Student: The target is a PsbP C-terminal domain-containing protein from a Thermoprotei archaeon.

Its sequence is: MSETSDQEFELFAAYKISIEYPSGWEIQIKALKRDQGVVSFKSKNEECVCTLTWGPLKGVQKKFSDPEEQAQSVIDGFREKSGIKDFALLEKRRLTINGHEAAMLRVKAKLKLGSLLSRTWLSSNIQALYLYCDETERYLIVYALSPPQEDDYLNIFSHMIQSLKCH

The starting minibinder, 66 residues long, is: MDQFDMDKADAARLQITKDLKYIYPDNPELVERYKAAMEKMSLDELNVLFDIIKEMYEEARRRRGE

Where does it sit?

Tutor: Across target strands bearing V49, I126 and Y143, flanked by a helix carrying F78 and loops around E46, G83 and L113. All structures and binding effects here are model predictions, with nothing measured experimentally.

Student: The binder's M6, in helix 1, rests against target Y143. What does M6E do?

Tutor: It ties with the start in silico, so the start remains the working design. Glutamate also reaches Y143, suggesting this contact doesn't require methionine.

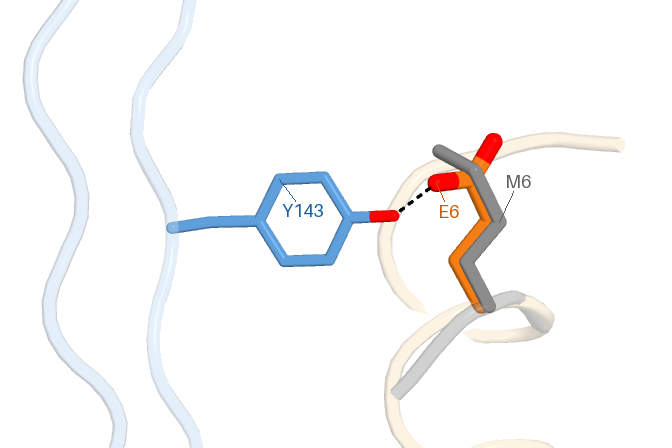
M6E beside target Y143, with the old side chain gray, the new one orange and target residues blue. Each close-up shows one of several predicted models, with close polar atoms joined by dashes; the text goes by what most predictions agree on, which may be fewer bonds.

Student: Further along that helix, L14 touches target E46. And L14I?

Tutor: It makes little difference and is not kept. Isoleucine meets target E47 and V49 instead, perhaps an even trade.

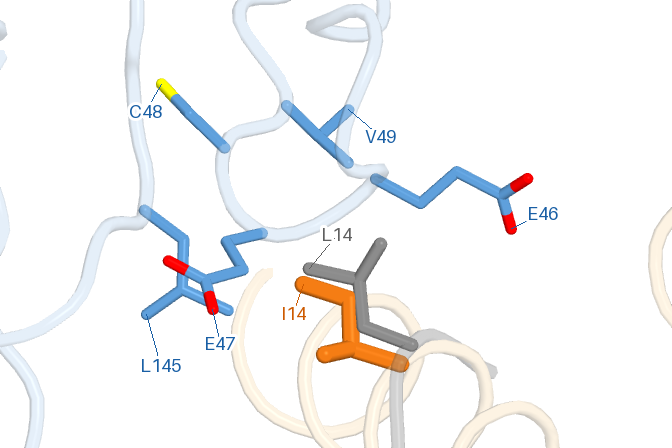
L14I near target E46, E47 and V49.

Student: Binder F4 nestles among target F78, K81, G83 and I84. What about F4Y?

Tutor: This variant outperforms the start in silico and becomes the working design. The ring loses I84 but keeps its other neighbors, and a new hydrogen bond to the G83 backbone may supply the gain.

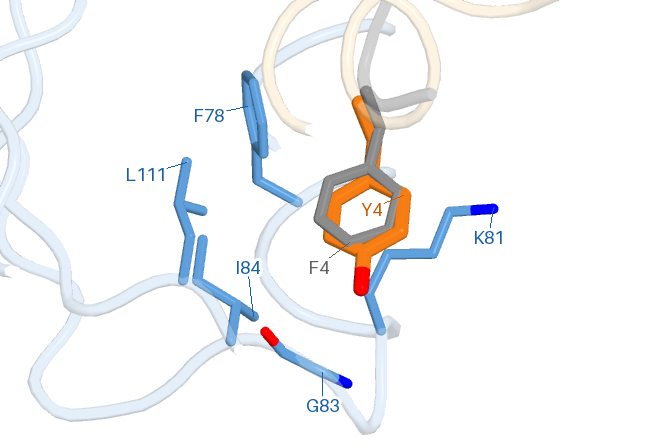
F4Y among target F78, K81, G83 and I84.

Student: D10, in binder helix 1, lies against target V49. How does D10Q fare?

Tutor: It underperforms the working design by a wide margin. Glutamine retains V49 and adds target L145, while binder L14 and T17 lose touch with target C48 and E46, respectively. Those shifts don't clearly explain so large a drop.

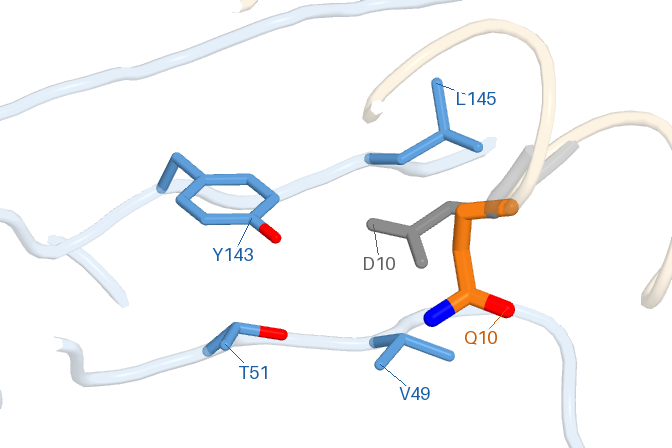
D10Q near target V49 and L145.

Student: Binder L14 now contacts target E46, C48 and V49. What happens with L14K?

Tutor: In silico, it underperforms badly. Lysine moves to target E47 and hydrogen-bonds to its backbone. Despite the nearby acids, a positive charge probably cannot replace leucine's nonpolar contact with C48 and V49.

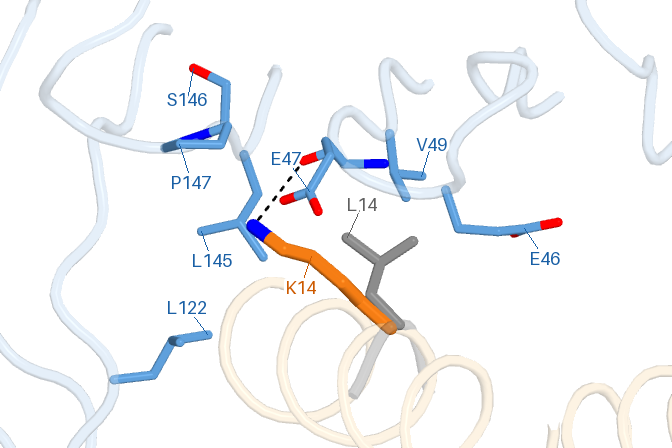
L14K beside target E46, E47 and V49.

Student: In binder helix 3, F50 covers target L113, G114 and T120. And F50M?

Tutor: That greatly underperforms. Methionine has the same neighbors, so a flat, rigid ring may suit this loop better than a flexible chain. Binder Y4 also loses its bond to target G83.

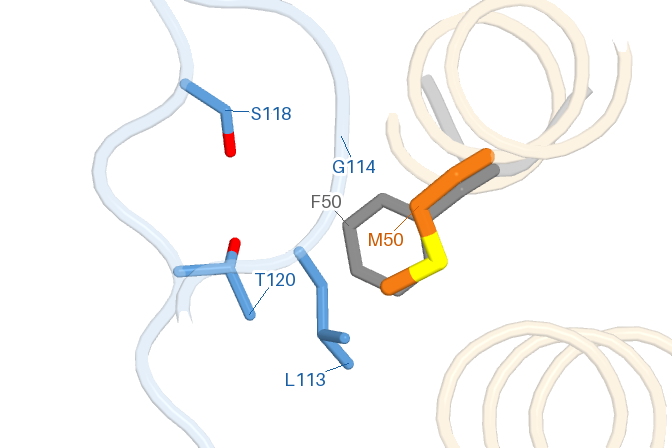
F50M against target L113, G114 and T120.

Student: Binder Y4 has that bond and touches target F78 and K81. What does Y4L do?

Tutor: It comes out about level, and tyrosine stays. Leucine contacts target F78, K81 and I84, so nonpolar contact may make up for the missing hydrogen bond.

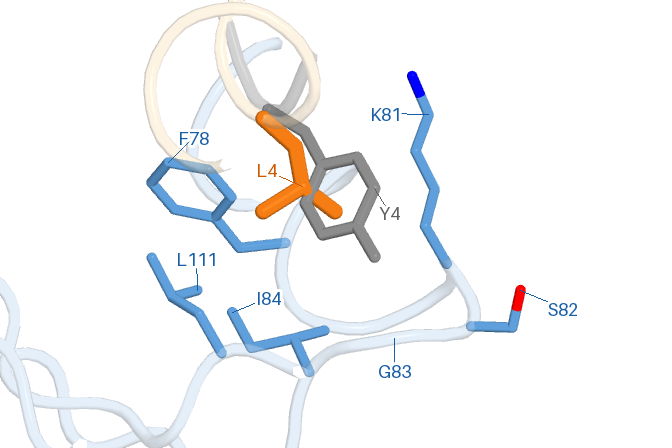
Y4L among target F78, K81 and I84.

Student: What about L14F, replacing the leucine beside target E46, C48 and V49?

Tutor: It underperforms in silico. The ring keeps those partners and adds target E47 and L145, but binder T17 and K21 no longer lean on E46. Its bulk may displace that loop.

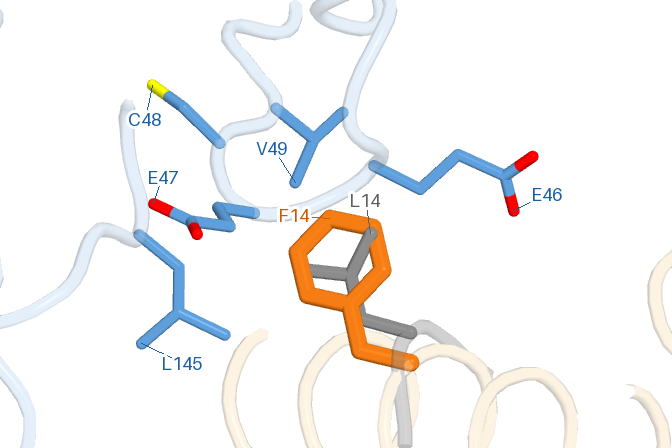
L14F near target E46, E47, C48, V49 and L145.

Student: And D10Y, at the aspartate next to target V49?

Tutor: Performance is essentially unchanged, so aspartate remains. Tyrosine touches target V49 and L145, as glutamine does, but also hydrogen-bonds to the target's E46 backbone, which might compensate. A negative charge here seems dispensable.

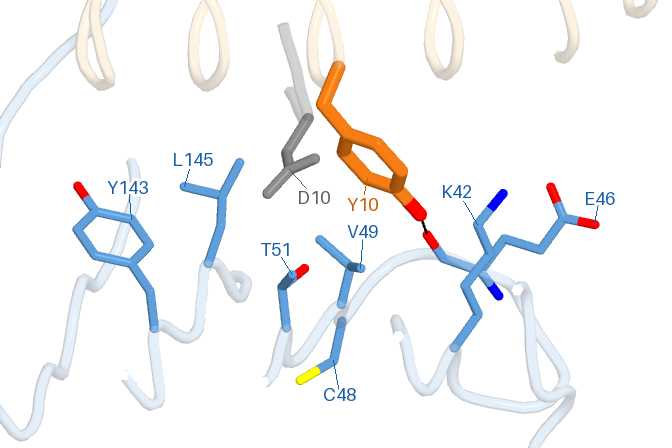
D10Y beside target E46, V49 and L145.

Student: How about Y4W+E32R+D51Y? Y4 meets target F78, K81 and G83; E32, in helix 2, sits near the similarly charged target E26; and D51, in helix 3, hydrogen-bonds to target S115.

Tutor: The combination underperforms heavily. Tryptophan reaches target L111 and I126 but loses G83, arginine finds no stable partner, and tyrosine only grazes S115. Lost hydrogen bonds may matter, though no single mutation can be blamed.

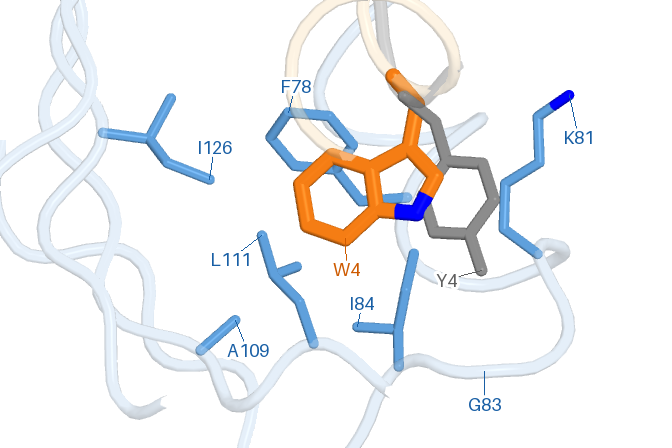
Y4W among target F78, K81, I84, L111 and I126.

Student: In binder helix 1, Q3 touches target V74, F78 and Y143, M6 meets Y143, and A11 skims target L111, L113, L122 and L145. What comes of Q3E+M6K+A11L?

Tutor: It underperforms severely in silico. The binder cannot be placed reliably, so contacts offer no explanation. New charges or crowding at position 11 are only possibilities.

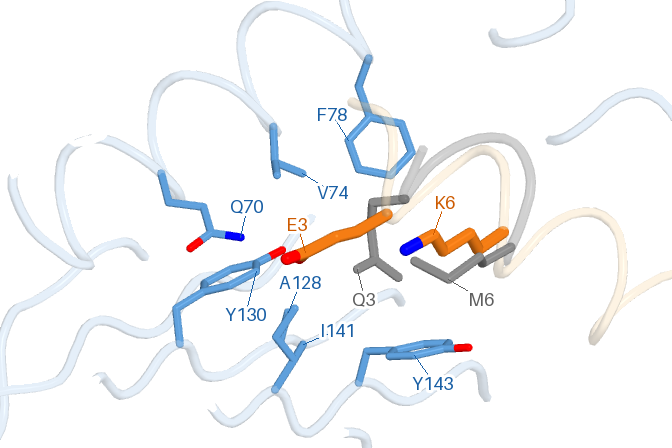
Q3E and M6K, overlaid on the working design's pose, near target V74, F78 and Y143.

Student: What if Y4R replaces the tyrosine beside target F78, K81 and G83?

Tutor: Arginine underperforms tyrosine. It touches only target I84, and binder K8 loses its bond to the target's K112 backbone. A positive charge probably suits this largely nonpolar patch poorly, especially beside K81.

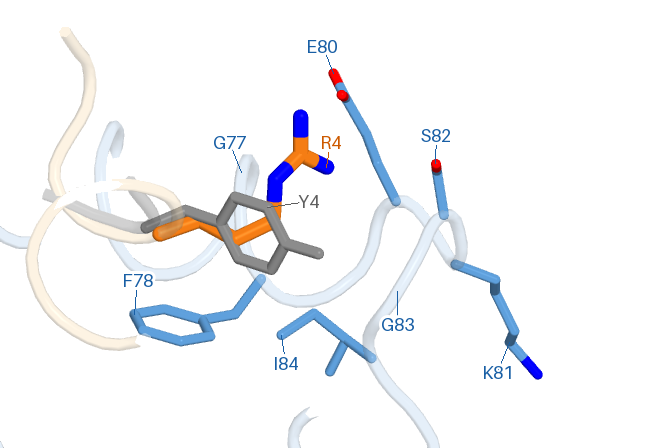
Y4R near target F78, K81 and I84.

Student: And A11V+R13M+L14R? A11 brushes the target's leucines, R13 lies near the positive target K30 and K42, and L14 meets target E46, C48 and V49.

Tutor: This variant greatly underperforms, with no dependable placement to interpret. L14R might share lysine's drawback, but its effect isn't isolated.

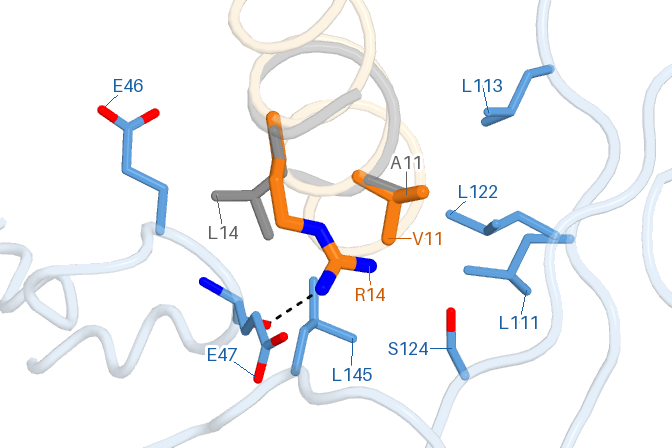
L14R and A11V near target E46, E47, L111, L113 and L145.

Student: L14F+K21A+E39P changes that same leucine, plus K21, salt-bridged to target E46, and E39, salt-bridged to target K30 and K42. How does it do?

Tutor: By a large margin, it underperforms in silico, and its position on the target is uncertain. L14F is already unfavorable alone; removing the bridging charges and putting proline into helix 2 could add to the cost.

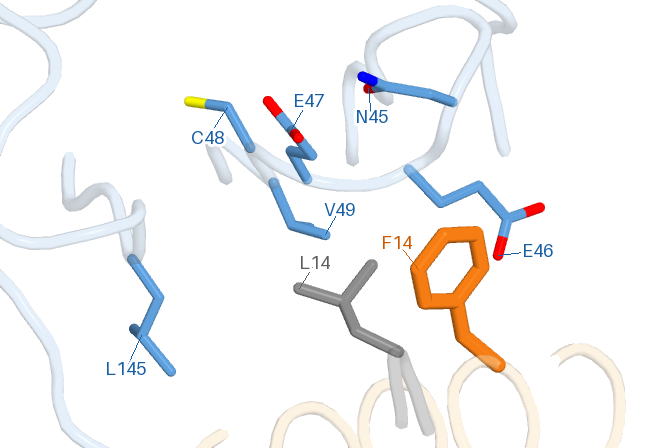
L14F beside target E46, C48 and V49.

Student: D7, in binder helix 1, touches target I126. What does D7F do?

Tutor: It outperforms the working design in silico and is carried forward with F4Y. Phenylalanine contacts target F78, I126 and Y143, a hydrophobic patch that likely prefers a ring to a carboxylate. Binder Y4 also switches its hydrogen bond from the target's G83 backbone to that of V74.

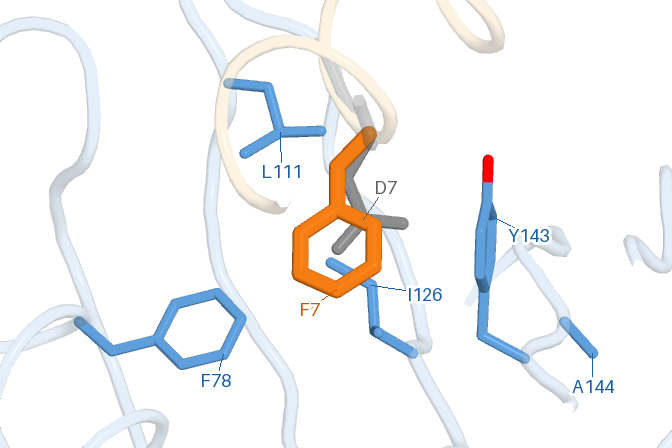
D7F among target F78, I126 and Y143.

Student: In the same helix, M6 touches target Y143, K8 now meets target G83 and bonds to the S82 backbone, and K18 rests on target E46. What about M6E+K8R+K18R?

Tutor: Together they outperform the working design and join it. E6 only brushes Y143. R8 lies along target G83, L111 and K112, hydrogen-bonding to the K112 backbone, while R18 bonds to the E46 backbone. The arginines plausibly help, since M6E alone is neutral in the starting design, but neither is isolated.

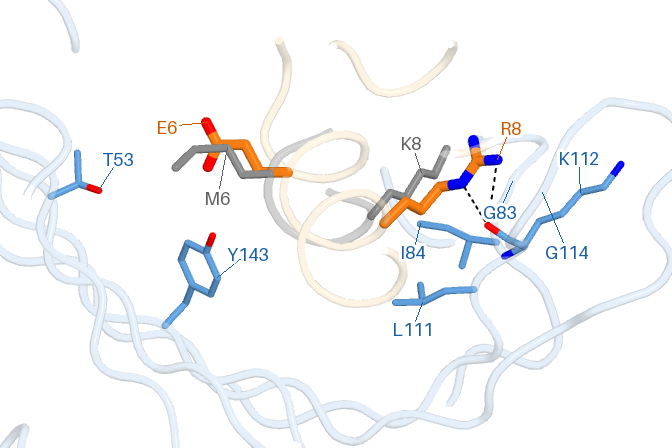
K8R and M6E near target G83, L111, K112 and Y143.

Student: Binder Y4 now sits among target V74, G77, F78, K81 and I84, bonded to the V74 backbone. And Y4F?

Tutor: The two are about equal in silico, so tyrosine stays. Phenylalanine keeps those neighbors without the hydrogen bond, suggesting the hydroxyl matters less here than in the starting design.

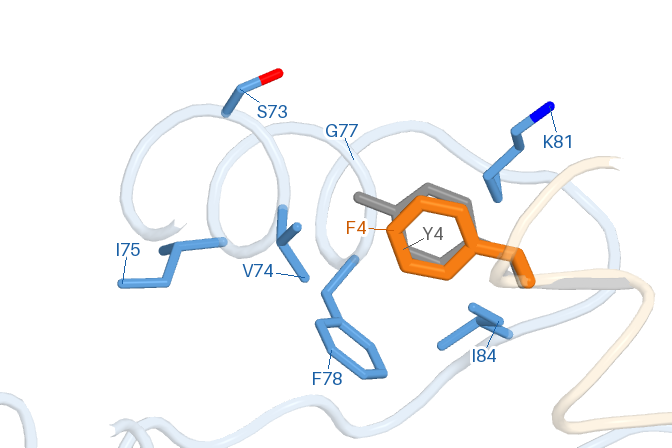
Y4F among target V74, G77, F78, K81 and I84.

Student: Which design is best overall?

Tutor: The one carrying F4Y+M6E+D7F+K8R+K18R, which far outperforms the start in silico and has a confidently predicted interface.

Its sequence is: MDQYDEFRADAARLQITRDLKYIYPDNPELVERYKAAMEKMSLDELNVLFDIIKEMYEEARRRRGE

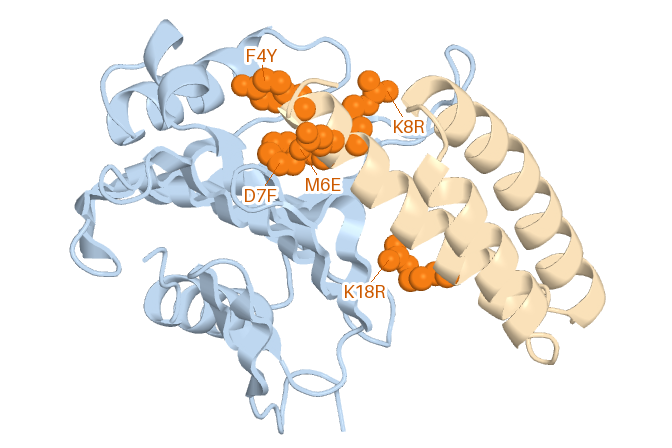
The final complex, with the target pale blue, the binder pale orange and side chains that differ from the start as orange spheres.

Student: What does this target want from a binder?

Tutor: The predictions favor a nonpolar face on helix 1: phenylalanine at 7 against target F78, I126 and Y143; tyrosine at 4, with leucine or phenylalanine comparable in some backgrounds; and leucine or isoleucine at 14 beside target V49. In helix 3, they favor phenylalanine at 50 over methionine.

Around these, the best model has binder R8 and R18 bonding to target backbone, D51 bonding to target S115, and K21 and E39 forming salt bridges, though their individual worth is unresolved. The predictions argue against positive charge at 4 or 14, a bulky ring at 14 and glutamine at 10.